# A nanobody against a Sphingobacterium MoaD/ThiS family protein

## The starting design and how it sits

The starting design is a nanobody (VHH) of 122 residues, modelled against a MoaD/ThiS family protein from Sphingobacterium. Every structure and binding outcome here is a computational prediction, and none is measured.

Target sequence: MKIKVRAFGPLLDVMESEFFVEASDTKALVDVLIQQFPGMADRKIAVAVNGKITNTLVKLQDQDTVALLPPYSGG

Starting design: QVQLVETGGGLVQAGGSLRLSCAASGNIYGILIMGWYRQAPGKQRELVAAIIDGGGTFYADSVQGRFTISRDNAKNAVYLQMNSLTPEDTAVYFCNAIVVKPSDPRDLDEYWGQGTQVTVSS

Modelled complex:
């Protein structure tokens, strides 16, 4: 699955604001990003799929957009 | 389109408190995150605090325990309570929102306020 990634906030110090990755679900996507950008492993990130924040594994479809939002605590 | 209006900035002595407010108006649908950034003269703009849809929060290490972000979903507003202020908190504070477009949830818009000056004197 070819997924568009949109990064916001402090993540722009580590990665581009928009790029594509291959991933079948949100966990696989985050794992790929941590491998490419190890600084992400130590922080929590809010993940949104097609404009909806998710706290669970979401299967991704081709051309889905995943937004990486500033880290958060609690929850 | 969305407009963000900040209020609550000003001059305060060290140890004092201020409360910033940011109200979003316009065609508001699906706000993912709202937050506050700040920029001191000669420094890069930095994220200070943010609150996501669902209530999770983030604070920069330098403000943890002193600042509290909260959100009023009925008013599409976010607030930053700033306590125990020090001169290092002096900056222009900007409200920021990331919003989902109603017509295509894959499209995200980012909005910024005009900024409000916070000055902390020693």

Numbering runs sequentially along each chain, without an antibody numbering scheme. The binder's CDR1 rests on the target's Ala48, Ile53, Leu69 and Pro70, while CDR2 follows the target's tail from Pro71 to Ser73. CDR3 reaches the target's Phe8, Asn50, Gly51 and Thr65, and binder framework residues cover the target's Gly9 and Pro10.

All swaps are in the binder. Each trial is compared with the parent sequence, the best design up to that point.

## CDR1 and the target's Ile53 patch

Trial 1 combines p.Leu32Trp and p.Leu108Asp. The binder's Leu32 lies against the target's Ala48, Ile53 and Leu69, and its Leu108 against the target's Phe8. The predicted outcome is a loss of binding. The variant has no reliable pose, so its contacts are unknown. Tryptophan may be too bulky, or aspartate too polar beside an aromatic ring.

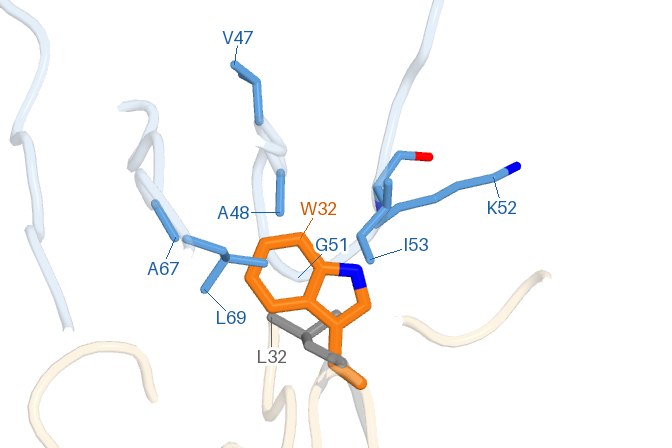
Binder p.Leu32Trp, laid onto the parent's pose near the target's Ala48, Ile53 and Leu69, with the old side chain gray, the new one orange and target residues blue. In every panel, a dashed line is a polar contact in that particular model; a bond that most other predictions lack is treated as absent in the text.

Trial 2 pairs p.Leu32Ile, at the same site, with p.Gly56Ser, where glycine only grazes the target's Tyr72 and Ser73. The pair seems not to matter for predicted binding, and the parent stays. Binder Ile32 keeps only the target's Ile53, while Ser56 meets the target's Tyr72 and hydrogen-bonds to its Ser73 backbone. Binder Asp107 also forms salt bridges with the target's Lys4 and Arg6. Gains and losses may cancel.

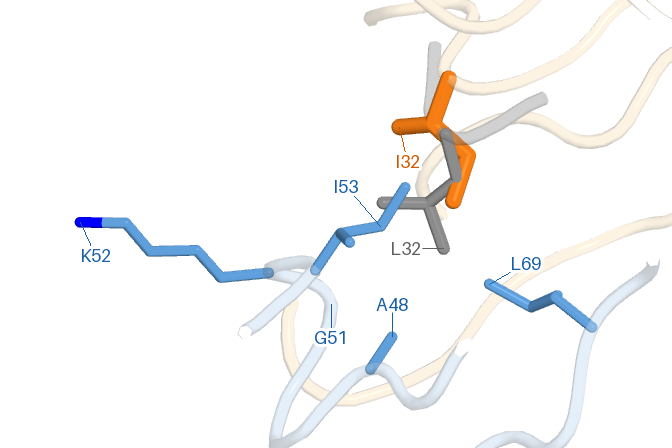
Binder p.Leu32Ile beside the target's Ala48, Ile53 and Leu69.

## The target's Asn50 and Tyr72 regions

Trial 3 makes p.Arg106Ser, replacing a CDR3 arginine that leans on the target's Asn50 and Thr65. Following the swap, predicted binding is essentially unaltered, and the parent is kept. Serine just brushes the target's Thr65, which suggests that the long side chain adds little in this parent.

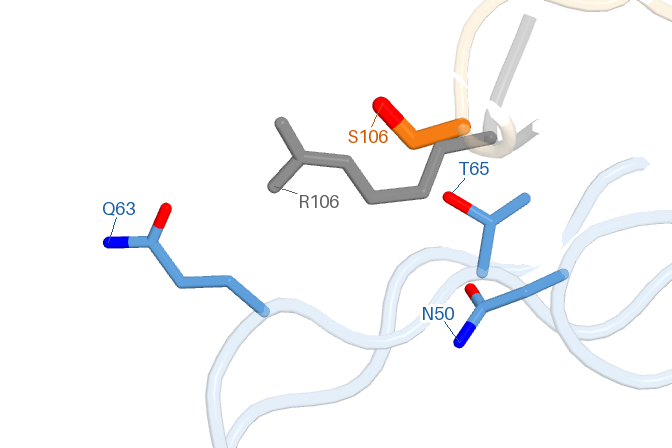
Binder p.Arg106Ser with the target's Asn50, Gln63 and Thr65.

Trial 4 makes p.Ile52Thr in CDR2, where isoleucine touches the target's Ile53 and Tyr72. The computed effect on binding is an improvement, and this variant becomes the parent sequence. Threonine keeps both contacts with a smaller, more polar side chain.

Elsewhere, binder Asp107 bridges to the target's Lys4 and Arg6, and binder Lys101 approaches the like-charged Arg6. Binder Leu32 leaves the target's Leu69, and binder Ile33 leaves its Pro70. The smaller residue may let the nanobody settle differently, although the same salt bridges came with no net gain in trial 2.

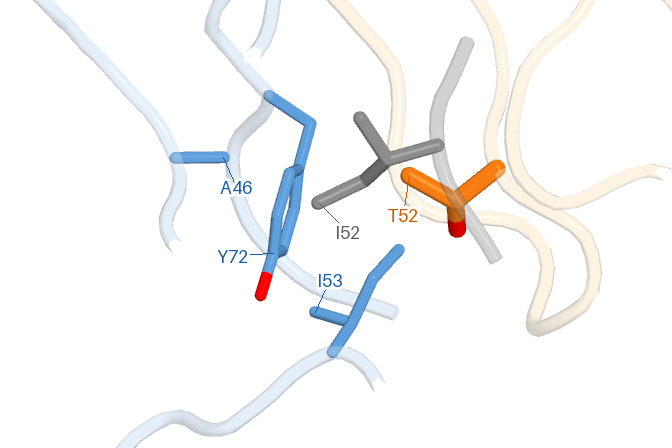
Binder p.Ile52Thr near the target's Ala46, Ile53 and Tyr72.

## CDR3 around the target's Asn50 and Phe8

Trial 5 joins p.Arg106Tyr and p.Glu110Val. Binder Arg106 now touches the target's Asn50 and forms a salt bridge with its Asp64, while binder Glu110 rests on the target's Phe8. Predicted binding strength is far lower than for the parent. The model finds no dependable pose. Both swaps remove a charge and alter shape, and either could unsettle CDR3.

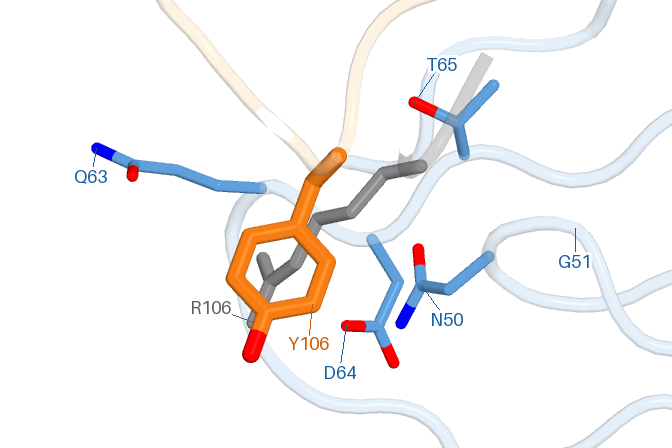
Binder p.Arg106Tyr by the target's Asn50, Asp64 and Thr65.

Trial 6 brings together p.Pro105Met and p.Arg106Leu. The proline skims the target's Asn50 and Gly51, next to the arginine's contacts with Asn50 and Asp64. The binder bearing both is predicted to stick less well than the parent. Its Met105 hardly reaches the target's Asn50, and its Leu106 touches that residue while bonding through its backbone to the target's Thr65. The lost salt bridge may contribute, as may the loss of proline's rigidity.

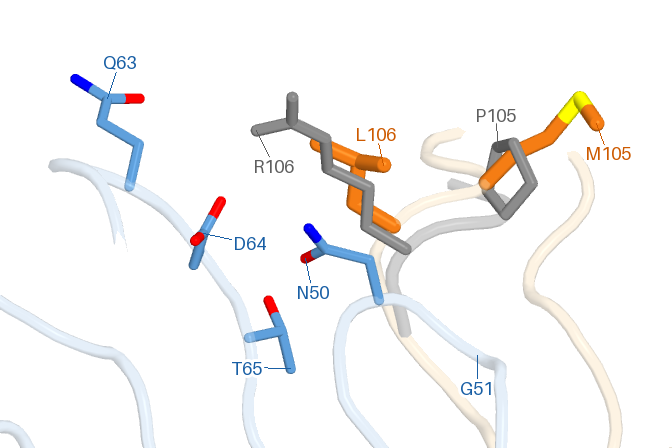
Binder p.Pro105Met and p.Arg106Leu near the target's Asn50, Gly51, Asp64 and Thr65.

Trial 7 makes p.Ile98Thr, where isoleucine sits against the target's Phe8 and Leu69. The predicted outcome is a large loss of binding, with no trustworthy pose. This lone swap shrinks the side chain and puts a hydroxyl beside two nonpolar residues, so the site probably needs hydrophobic cover.

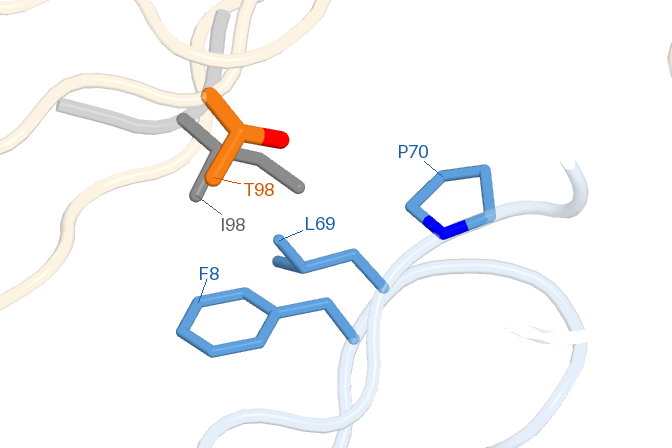
Binder p.Ile98Thr beside the target's Phe8, Leu69 and Pro70.

Trial 8 combines p.Ile98Leu, at that same Phe8 and Leu69 contact, with p.Pro105Tyr, where proline lightly touches the target's Asn50 and Gly51. The pair seems to help predicted binding, and both swaps enter the parent sequence. Binder Leu98 retains the target's Phe8 but not Leu69, and Tyr105 only grazes the target's Asn50. Binder Tyr37 and Phe58 pick up the target's Gly9 and Pro70, respectively. Leucine preserves the nonpolar character, but neither swap can be credited alone.

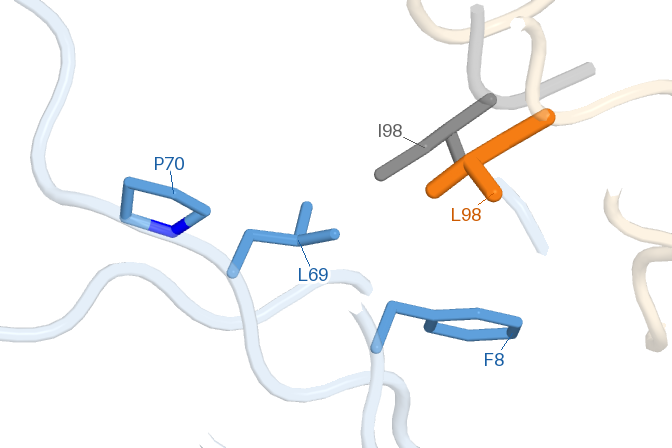
Binder p.Ile98Leu with the target's Phe8, Leu69 and Pro70.

## CDR2 on the target's tail, with CDR3

Trial 9 pairs p.Phe58Ser with p.Arg106His. The phenylalanine covers the target's Pro70, Pro71 and Tyr72, and the arginine touches the target's Asn50 and hydrogen-bonds to its Gln63 backbone. Following these swaps, predicted binding is reduced. Binder Ser58 bonds to the target's Pro71 backbone and still touches Tyr72. Binder His106 bonds to the target's Asn50 but no longer to Gln63. Its shorter reach is one possible cause, though the two swaps are not separated.

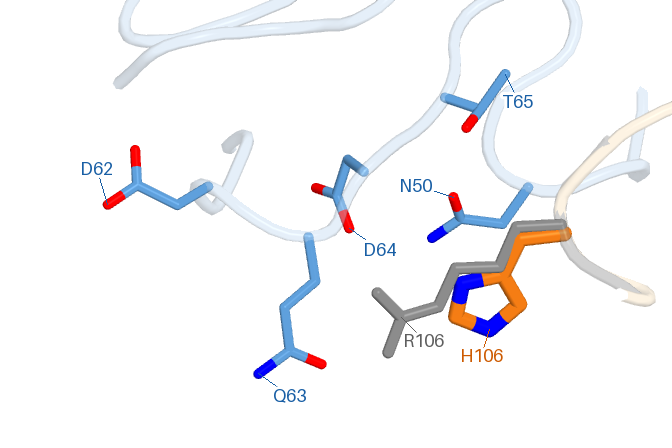
Binder p.Arg106His near the target's Asn50, Gln63 and Asp64.

Trial 10 combines p.Thr57Ser with p.Arg106His. The threonine shares a backbone-to-backbone hydrogen bond with the target's Ser73, and the arginine again contacts the target's Asn50 and Gln63. The computed effect on binding is a large reduction. Binder Ser57 keeps the backbone bond, while His106 touches the target's Asn50 and bonds through its backbone to Thr65. Binder Tyr37 loses the target's Gly9. Histidine is common to this trial and the previous one, which casts suspicion on it, but the contacts do not explain so large a drop.

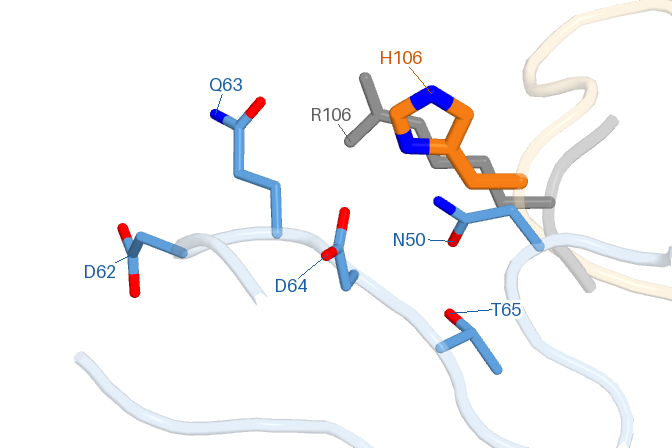
Binder p.Arg106His among the target's Asn50, Gln63, Asp64 and Thr65.

## The target's charged strands and its tail

Trial 11 joins p.Ile33Pro and p.Asp107Glu. The isoleucine rests on the target's Leu69 and Tyr72. The aspartate bridges to the target's Lys4 and Arg6, touches Thr65 and lies near the like-charged Glu18. Predicted binding strength is far below the parent's, and no pose is reliable. Proline may distort the CDR1 backbone, or the longer glutamate may fit poorly despite keeping the charge.

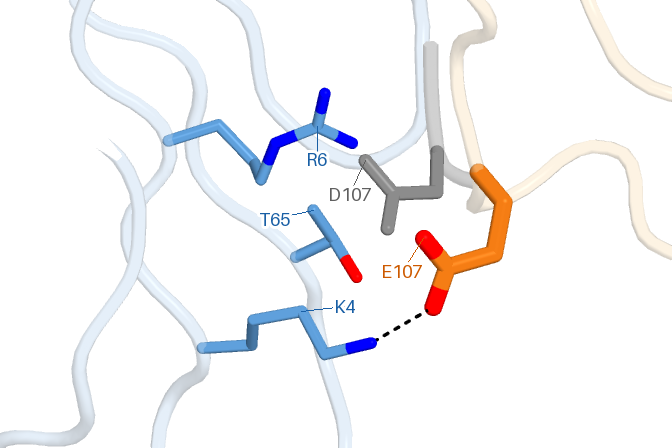
Binder p.Asp107Glu with the target's Lys4, Arg6 and Thr65.

Trial 12 pairs p.Phe58Asp with p.Leu98Ile. The phenylalanine spans the target's Pro70 to Tyr72, and the leucine touches the target's Phe8. The binder bearing both is expected to stick much less well than the parent. Its Asp58 retains the target's Pro71 and Tyr72, its Ile98 retains Phe8, and its Ala50 loses Tyr72. Isoleucine served at position 98 in earlier parents, so a charge against the uncharged tail is the likelier problem.

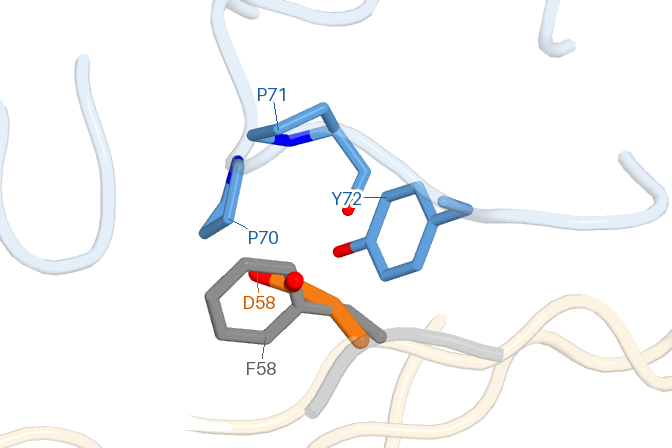
Binder p.Phe58Asp against the target's Pro70, Pro71 and Tyr72.

Trial 13 combines p.Arg106Leu and p.Asp107Asn. The arginine contacts the target's Asn50 and Gln63, and the aspartate pairs with the target's Lys4 and Arg6. The predicted outcome is a large loss of binding, without a credible pose. Asparagine resembles aspartate in shape but cannot form salt bridges. That is a plausible cause, although leucine may share the blame.

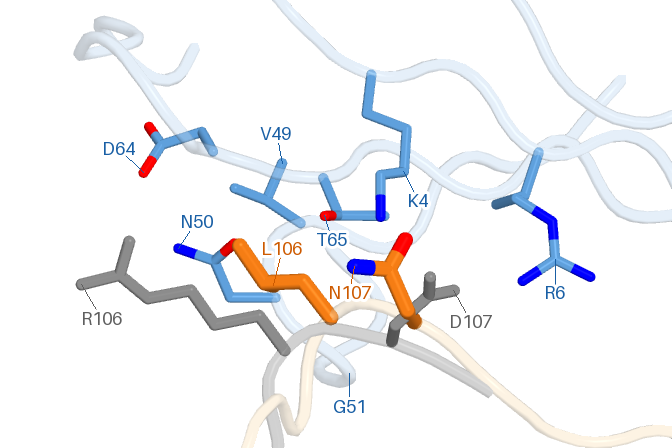
Binder p.Arg106Leu and p.Asp107Asn, laid onto the parent's pose near the target's Lys4, Arg6, Asn50 and Thr65.

## The target's Gly51 loop and Pro71 backbone

Trial 14 brings together p.Gly30Arg and p.Phe58Ser. The CDR1 glycine has no consistent target contact, and the phenylalanine lies over the target's Pro70, Pro71 and Tyr72. The pair seems to help predicted binding, and the variant becomes the parent sequence.

Binder Arg30 hydrogen-bonds to the target's Gly51 backbone, and binder Ser58 bonds to the Pro71 backbone while touching Tyr72. Binder Ile33 gains the target's Ile53, and binder Glu110 bonds to the target's Gly9 backbone. The same serine accompanied a loss in trial 9, so its partner swap evidently matters. Arginine's reach to an available backbone group may be what helps.

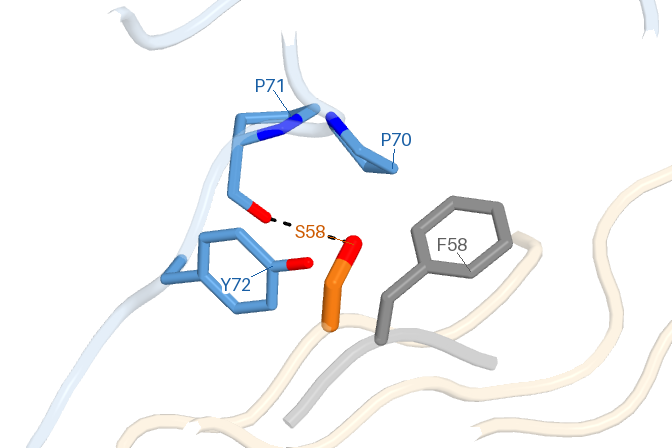
Binder p.Phe58Ser beside the target's Pro70, Pro71 and Tyr72.

Trial 15 pairs p.Leu32Thr with p.Asp107Ser. The leucine touches the target's Ile53, and the aspartate holds its salt bridges to the target's Lys4 and Arg6. Following these swaps, predicted binding is greatly reduced. Binder Thr32 keeps the target's Ile53 and bonds to the Gly51 backbone, but binder Arg30 loses its own bond there. Binder Ser107 makes no lasting contact. The missing salt bridges probably matter, and a new one from binder Arg106 to the target's Asp64 does not appear to compensate.

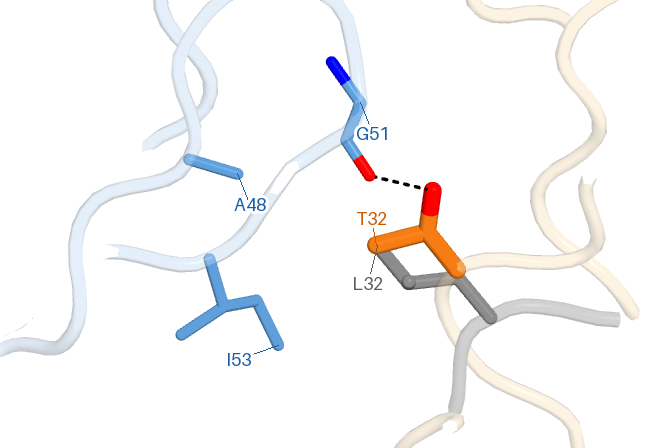
Binder p.Leu32Thr near the target's Ala48, Gly51 and Ile53.

Trial 16 combines p.Ser58Thr and p.Arg106Ser. The serine bonds to the target's Pro71 backbone and touches Tyr72, and the arginine rests on the target's Asn50. The computed effect on binding is a large reduction. Both new residues keep those contacts, yet binder Glu110 and Trp112 lose the target's Gly9. Serine at 106 was neutral in trial 3, so threonine's extra methyl may shift the pose, or the arginine may matter more in this parent. The local contacts do not settle it.

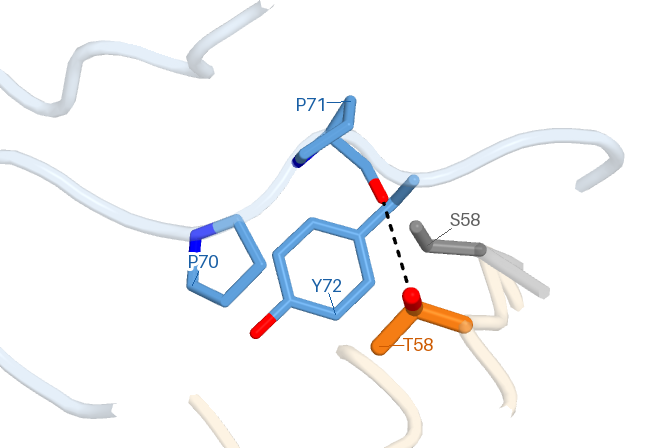
Binder p.Ser58Thr with the target's Pro70, Pro71 and Tyr72.

## What this target wants from a binder

The best design comes from trial 14 and carries p.Gly30Arg, p.Ile52Thr, p.Phe58Ser, p.Ile98Leu and p.Pro105Tyr. It is predicted to bind far better than the start, with a confidently modelled interface.

Final design: QVQLVETGGGLVQAGGSLRLSCAASGNIYRILIMGWYRQAPGKQRELVAAITDGGGTSYADSVQGRFTISRDNAKNAVYLQMNSLTPEDTAVYFCNALVVKPSDYRDLDEYWGQGTQVTVSS

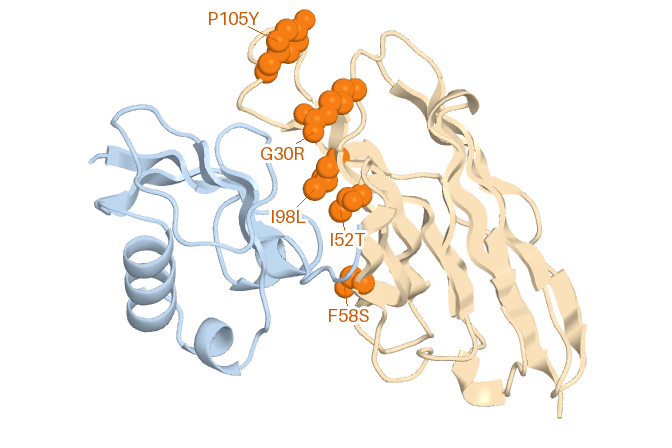
The whole final complex, with the target pale blue, the binder pale orange and side chains that differ from the start as orange spheres.

The predictions favor nonpolar cover for the target's Phe8, from leucine at binder positions 98 and 108, and for its Ile53, Leu69 and Tyr72, from binder Leu32 and Ile33. Along the target's tail they favor small, uncharged residues: binder Thr52, the backbone bond from Thr57, and Ser58 when paired with Arg30, which reaches the target's Gly51. They also favor aspartate at binder position 107, facing the target's Lys4 and Arg6. Every variant replacing it is predicted to bind far worse, although each carries a second swap.

The clearest thing to avoid is a small polar residue at binder position 98. With less certainty, the predictions argue against tryptophan at 32, proline at 33 and aspartate or threonine at 58. Arginine remains the safer choice at binder position 106, since no variant replacing it improves predicted binding.